Target, a protein or protein domain from Photorhabdus luminescens subsp. laumondii TTO1: MPGGILRKGSLLIPSGYTDHLYIICCDPVFYPKKTKTCFLAVNISSLKLDIPYDRTCILNCGDHPFIRHPSFVFYGRADIFGSVTVEQHMAAGDIKIHEPCGDSVFDRILSGFDISPHVTLEIRNFYKKYCIN

Starting nanobody (VHH), numbered sequentially along the chain: QVQLQESGGGLVQAGGSLRLSCAASGNTSSINAMGWYRQAPGKEREFVAGIDDYGDADYADSVKGRFTISRDNAKNTVYLQMNSLKPEDTAVYYCAVWLKIDGLTRRTPSYWGQGTQVTVSS

The two are predicted to dock like this:
């Protein structure tokens, strides 16, 4: 059986023709606005020359097994996912799930939700209510 | 439902250029990514290029450096600029879209265009 959707876990989520790395920011919780169990996750993207990026949280090789190049946490791509839908995509082979990242890297990632100007109000509210103990 | 209308195909000599366009209409608010596939006679349909709603693009190795994909989100239109065309590029080119449903996208395109013929002569 696959490991569950768990806080600090990693997801490879397709954008269609390619995969994007996401970090799971909380265990699934019931989310009244969507009337279903959801979780917050945030994208990690590689730095590219001549492309603007969110400077809030920069990660380097060694910070995560899937990070092989300088990367940034793309808070503008953070989203609130339905757990059942993600599980269905995992069963179909579309989404891959991996083991949790280290505590210090995870804490840096979470702290950025309070700093980044790209975090929407809904995402910030979800983060504060469900992702901070 | 999404309808896709391709244009820009035709006959061109080797070394020439063509620009394909594909406009999406209908329920377009869920479109996450758009792209192009091609199918030559007797071959399987193959990925050519894709671009997502953040502008991240990817290309098949066979077209990298010669083809450029771009997207106008306001018009729900994707473009494929094809330069330095070779006879091997001869194919029917299909527009493809991937929908984002419940925040997620499948690997298989959700909708296909009817196709536009590109013929590159020697």
């Amino acid at each position: 059986m696959p490991g569950g959707i768990l806080r600090k876990g990693s997801l490879l989520i397709p954008s269609g023709y390619t995969d994007h790395l996401y970090i799971i920011c909380c265990d699934p919780v019931f989310y009244p606005k969507k009337t279903k169990t959801c979780f917050l996750a945030v994208n990690i993207s590689s730095l590219k020359l001549d492309i603007p990026y969110d400077r809030t949280c920069i990660l380097n090789c060694g910070d995560h097994p899937f990070i092989r190049h300088p990367s940034f946490v793309f808070y503008g791509r953070a989203d609130i996912f339905g757990s059942v839908t993600v599980e269905q995509h995992m069963a179909a082979g579309d989404i891959k799930i991996h083991e949790p990242c280290g505590d210090s890297v995870f804490d840096r990632i979470l702290s950025g939700f309070d700093i980044s100007p790209h975090v929407t109000l809904e995402i910030r509210n979800f983060y504060k209510k469900y992702c901070i103990n | 439902q999404v309808q896709l209308q391709e244009s820009g195909g035709g006959l061109v000599q080797a070394g020439g250029s063509l620009r394909l366009s594909c406009a999406a209409s209908g329920n377009t608010s869920s479109i996450n990514a758009m792209g192009w596939y091609r199918q030559a006679p007797g071959k399987e349909r193959e990925f050519v290029a894709g671009i997502d709603d953040y502008g991240d693009a990817d290309y098949a190795d066979s077209v990298k450096g010669r083809f450029t994909i771009s997207r106008d989100n306001a018009k729900n239109t994707v473009y494929l600029q094809m330069n330095s065309l070779k006879p091997e590029d001869t194919a029917v080119y299909y527009c493809a879209v991937w929908l984002k449903i419940d925040g997620l996208t499948r690997r298989t395109p959700s909708y296909w265009g009817q196709g536009t013929q590109v013929t590159v002569s020697s």

The site centered on the target's Y17 loop and the strand residues flanking it. Binder A33 (CDR1), F47 (framework), D58 (CDR2) and W98 (CDR3) surrounded Y17, while CDR2 also reached target R77. The rest of CDR3 covered a largely nonpolar patch around target I13, F81 and H89, and formed salt bridges with target K36, D19 and D94.

All structures and binding outcomes described here were computed, not measured. Each variant was built on and compared with the reference, the best design up to that point.

R106N+R107K, in CDR3, reduced predicted binding. R106 had engaged target H89 and formed a salt bridge with D94, whereas asparagine only grazed the surface. K107 kept the salt bridge to target D19 but lost contact with D94. Releasing this acidic residue may explain the decline, though neither mutation was tested alone.

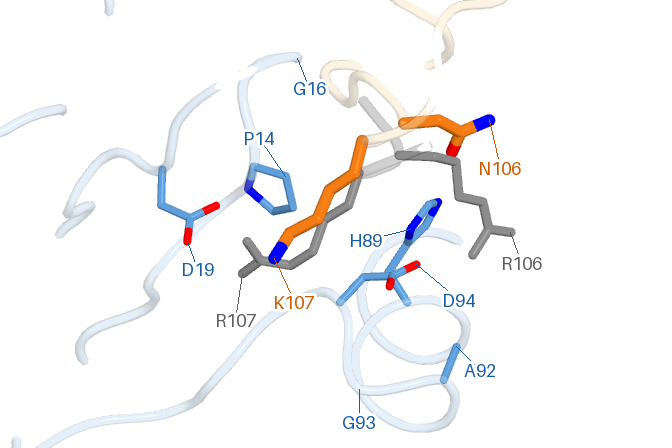
R106N+R107K near target D19, H89 and D94, with old side chains gray, new ones orange and target residues blue. Dashes in these pictures mark polar contacts in a single prediction; the text counts only contacts that most of the models share.

D58E, in CDR2, left predicted binding essentially unchanged. The longer acid still lay against target Y17 and also reached T18, but the backbone hydrogen bond from binder I51 to Y17 disappeared. The starting design remained the reference.

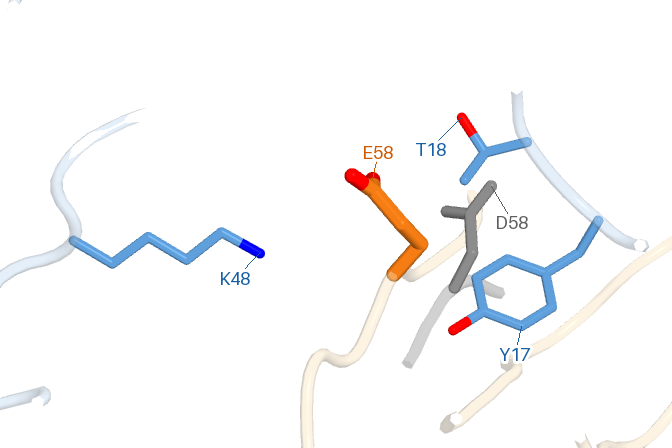
D58E beside target Y17, T18 and K48.

With D56E+L104V, the modelled interaction got stronger. In CDR2, E56 kept aspartate's salt bridge to target R77 and added a hydrogen bond to H20. In CDR3, valine retained leucine's packing against target I13, F81, T85, H89 and I95, giving up only V86. Binder Y54 gained contact with target F74 and G76, while R106 and R107 lost their bonds to D94. A longer acid or a more compact hydrophobe could each have helped, and the pair entered the reference.

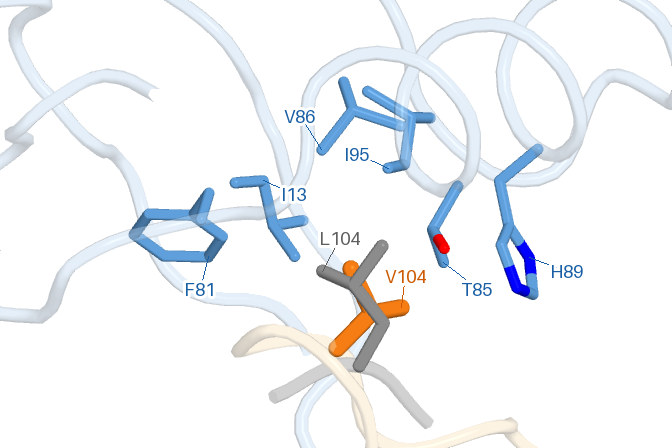
L104V among target I13, F81, T85, V86, H89 and I95.

W98G+R107K, in CDR3, had a negative predicted effect. The tryptophan had rested against target G16 and Y17, and glycine made no lasting contact. Because K107 preserved the salt bridge to target D19, removal of the large aromatic surface was the likelier cause.

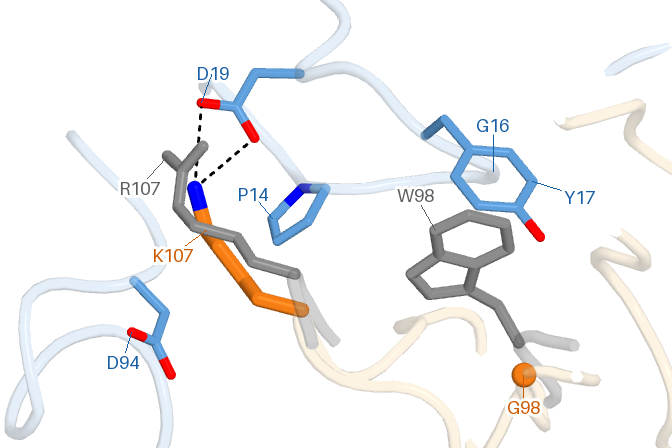
W98G+R107K near target P14, G16, Y17 and D19.

Computed binding went up with A33P+D58L. In CDR1, proline extended alanine's contact with target Y17 to S15 and G16. L58 stayed against Y17, offering the ring a nonpolar neighbor in place of a charge. Binder T105 gained hydrogen bonds to the target backbone at P14 and G16, although N32, D52 and E56 lost theirs to S15 or Y17. A better nonpolar fit around the loop plausibly outweighed these losses, and both mutations were carried forward.

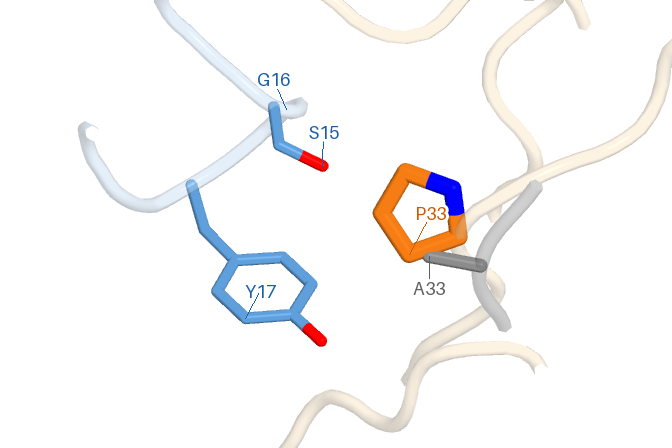
A33P against target S15, G16 and Y17.

I101T+D102S, in CDR3, was computed to be unfavorable. I101 had only brushed target T85, and threonine made no steady contact. D102 had done much more, forming a salt bridge with target K36 and hydrogen bonds with T85 and the G82 backbone. Serine kept none of these, which pointed to position 102 as the probable source of the loss.

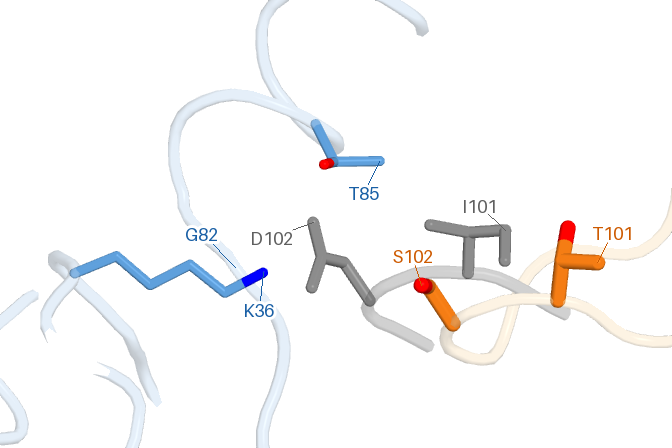
I101T+D102S near target K36, G82 and T85.

G50E+E56D, in CDR2, weakened the modelled interaction. E50 filled the space beside target G16 and Y17 and hydrogen-bonded to the Y17 backbone, but binder P33, I51 and W98 all lost their contacts with Y17. The shorter D56 still paired with target R77 but no longer with K48, which E56 reached in the reference. Either crowding at the tyrosine or the lost salt bridge could have been responsible.

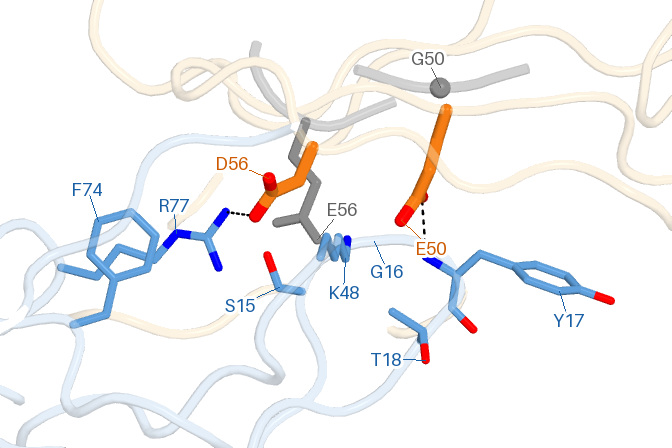
G50E+E56D near target G16, Y17, K48 and R77.

Predicted binding fell sharply with E56Y+T105W. Y56 exchanged the salt bridges to target K48 and R77 for packing against the target's I51 and F74 and a hydrogen bond to its P52 backbone. W105 leaned on target S15 without threonine's hydrogen bonds to the P14 and G16 backbone, and binder V104 lost contact with I13. Aromatic bulk apparently made a poor substitute for these polar interactions, though the cost could not be apportioned.

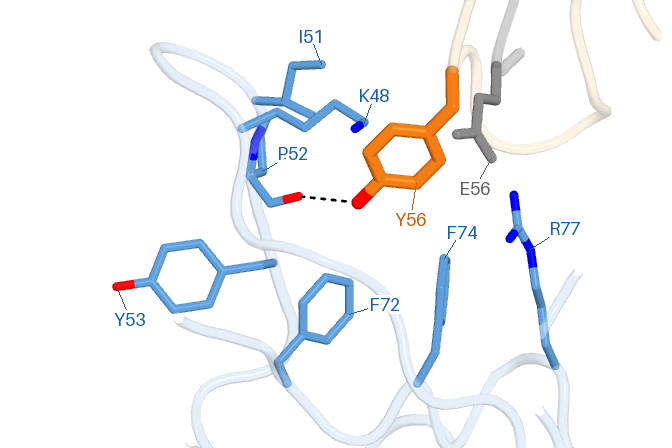
E56Y near target K48, I51, P52, F74 and R77.

D102S alone reduced predicted binding. Here serine hydrogen-bonded to target K36 and touched T85, but the salt bridge and the hydrogen bonds to G82 and T85 were gone. A neutral hydroxyl thus seemed unable to replace a carboxylate beside this lysine.

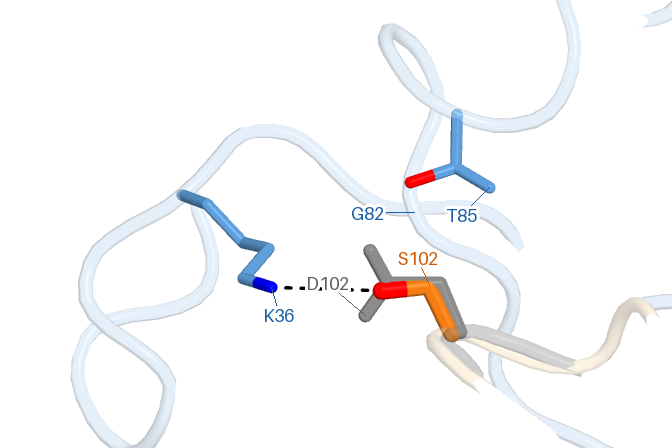
D102S beside target K36, G82 and T85.

For I101Q+V104Q, the predicted effect was negative. Q101 made no steady contact. Q104 hydrogen-bonded to target H89 but abandoned valine's packing on I13 and F81, and nearby binder D102 loosened its hold on G82 and T85. The polar amide was probably ill suited to this hydrophobic patch.

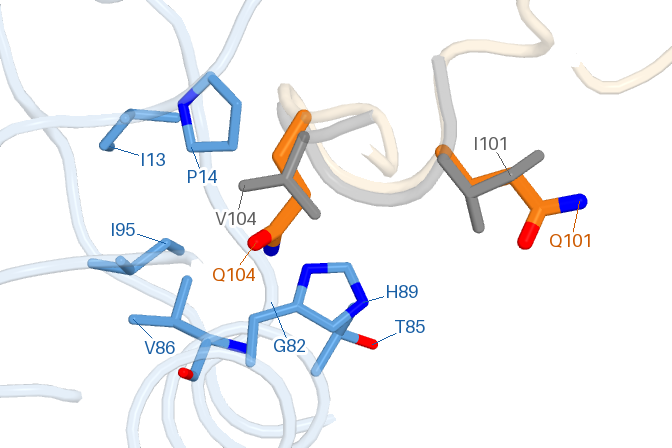
I101Q+V104Q near target I13, T85, H89 and I95.

P33E+G50K made the modelled interaction much weaker. Proline's packing along target S15, G16 and Y17 vanished, and neither charged replacement settled against the target. The nanobody shifted its pose, with its I51 and W98 also losing the loop. Long, charged side chains appeared hard to accommodate so close to Y17.

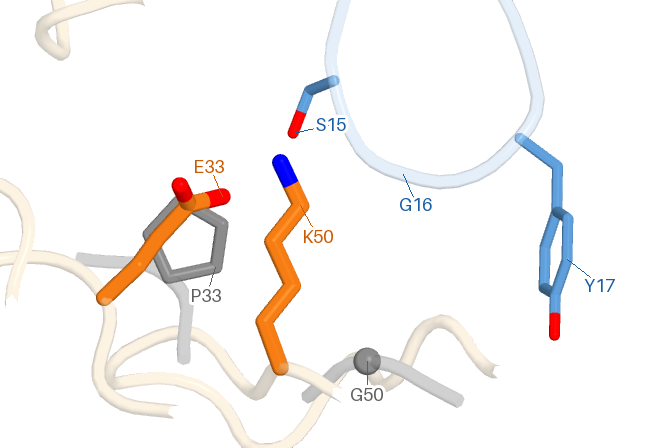
P33E+G50K beside target S15, G16 and Y17.

Computed binding went down with G50E+G103L. In CDR3, leucine packed against target D79 and F81, which glycine had only skimmed. E50 again bonded to the Y17 backbone while binder P33 and I51 lost their contacts with that residue. This recurring disruption implicated position 50, leaving the effect of L103 unresolved.

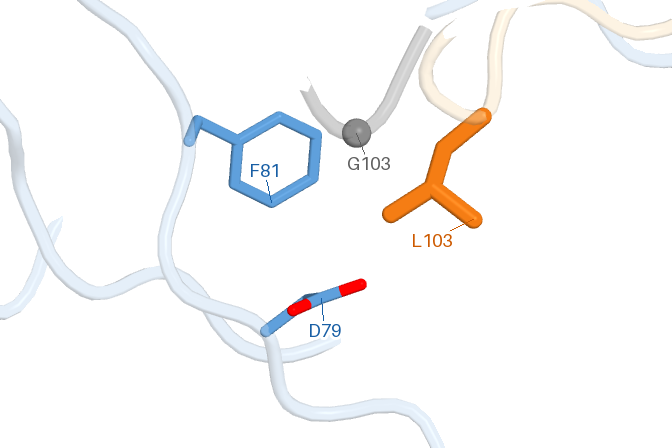
G103L beside target D79 and F81.

P33Q+R107M was computed to be strongly unfavorable. Q33 hydrogen-bonded to target S15 and still touched Y17, but lost proline's contact with G16. M107 lay against target P14 and D94 and, being uncharged, could not keep the salt bridge to D19. Binder T105 also lost its hydrogen bonds to the target backbone. The new polar contacts apparently did not compensate for the proline, the positive charge or both.

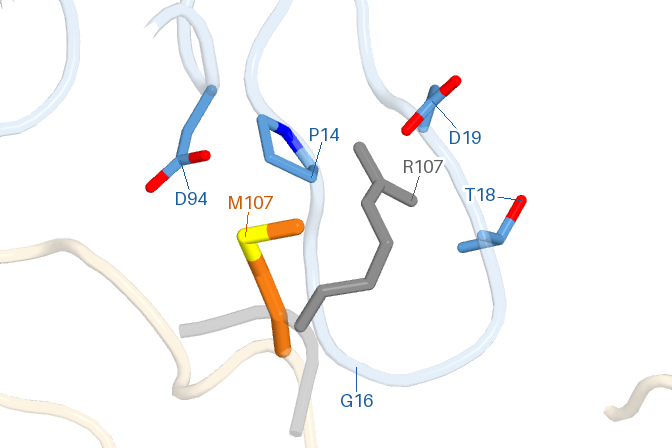
R107M near target P14, D19 and D94.

P33G+Y54D greatly reduced predicted binding. Glycine gave up the packing against target S15, G16 and Y17. In CDR2, D54 formed a salt bridge with target R77 but lost tyrosine's packing on F74, G76 and R77 and its hydrogen bond to the G76 backbone. The added charge pair seemed insufficient to offset the surface lost at the two positions.

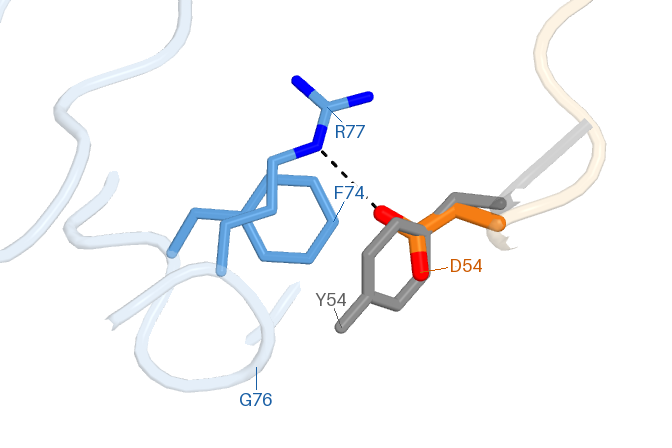
Y54D beside target F74, G76 and R77.

G50F had a large negative predicted effect. Phenylalanine packed against target G16 and Y17, and binder Y37 also reached Y17, but P33 lost contact with S15 and Y17, and I51 lost its backbone hydrogen bond. Since acidic, basic and aromatic replacements had all disturbed these neighbors, G50 probably served by leaving room for the target loop.

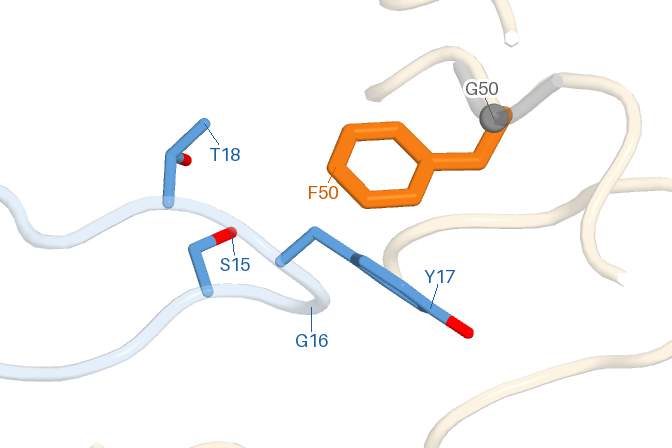
G50F against target S15, G16, Y17 and T18.

Y54T improved predicted binding. Threonine kept tyrosine's packing against target F74 and R77 and, in place of the contacts with G76, hydrogen-bonded to R77. Binder T105 also came to rest on target S15. A compact side chain with both a methyl and a hydroxyl appeared to suit this aromatic and basic surface, and the variant became the reference.

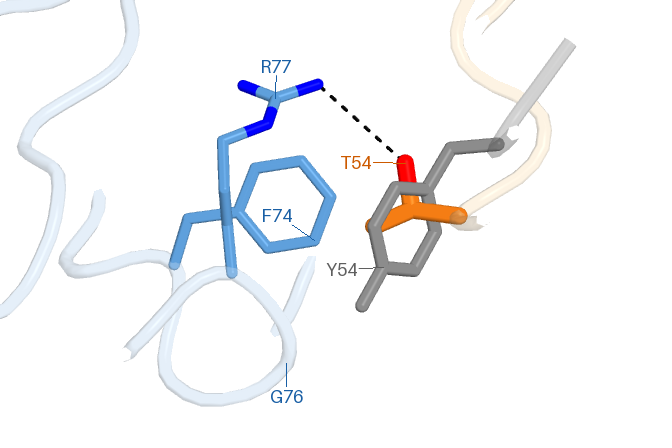
Y54T beside target F74, G76 and R77.

The reversion V104L made the modelled interaction far weaker. Leucine touched everything valine had and added target V86, while binder R106 regained H89 and D94, and T105 lost its packing on S15. These contacts did not explain so large a drop, although the bulkier side chain may have fitted less comfortably. The result supported a contribution from valine to the earlier D56E+L104V gain.

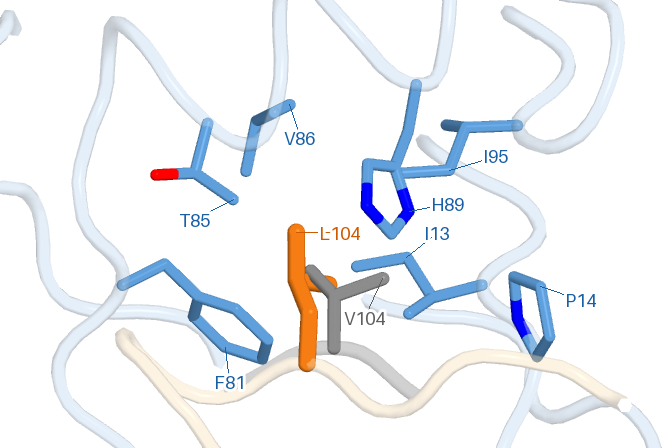
V104L among target I13, F81, T85, V86, H89 and I95.

With T54D, computed binding went down. Threonine's packing on target F74 and R77 and its hydrogen bond to R77 were lost, and aspartate made no stable contact, not even the salt bridge seen with P33G+Y54D. Neither aspartate variant packed against F74, suggesting that this position needed some nonpolar surface more than a negative charge.

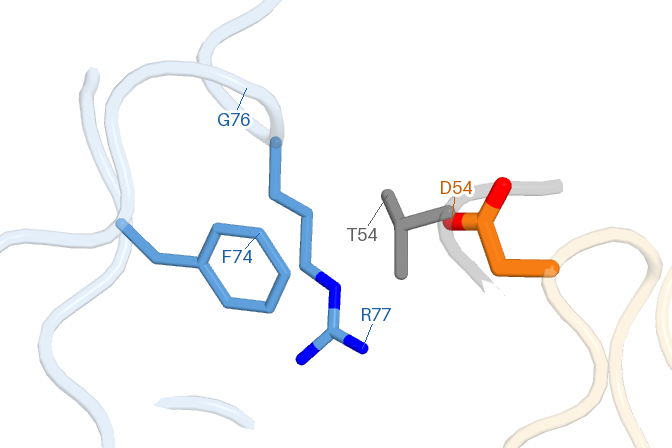
T54D near target F74, G76 and R77.

The best design overall carried A33P+Y54T+D56E+D58L+L104V. Its predicted binding was greatly improved over the start, and its interface was modelled with confidence.

Final nanobody: QVQLQESGGGLVQAGGSLRLSCAASGNTSSINPMGWYRQAPGKEREFVAGIDDTGEALYADSVKGRFTISRDNAKNTVYLQMNSLKPEDTAVYYCAVWLKIDGVTRRTPSYWGQGTQVTVSS

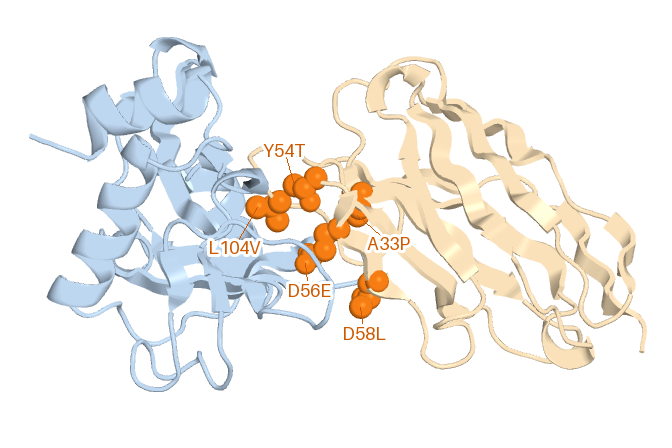
The final complex, with the target pale blue, the binder pale orange and side chains that differ from the start shown as orange spheres.

Taken together, the predictions favored a close, mostly nonpolar enclosure for the target's Y17 loop, formed by binder P33, F47, L58 and W98. Glycine at 50 appeared to leave room for the loop and allow backbone hydrogen bonding to Y17. Position 58 tolerated an acid, whereas every variant replacing P33, G50 or W98 was computed to be unfavorable, although only G50 was changed in isolation.

Around target F74 and R77, the predictions favored a small residue able to pack and hydrogen-bond at binder position 54, with threonine preferred to tyrosine or aspartate, and an acid at 56. In CDR3, they favored aspartate at 102 facing target K36, and valine at 104 in the patch formed by I13, F81, T85, H89 and I95. With less direct evidence, they also supported threonine at 105 against the target loop backbone and a positive charge at 107 facing D19.

The changes to avoid, by these predictions, were bulk at binder position 50, leucine or a polar residue at 104, and loss of the charge at 102. Extra contacts were not a reliable guide, since both G50F and V104L added some while greatly weakening the modelled interaction.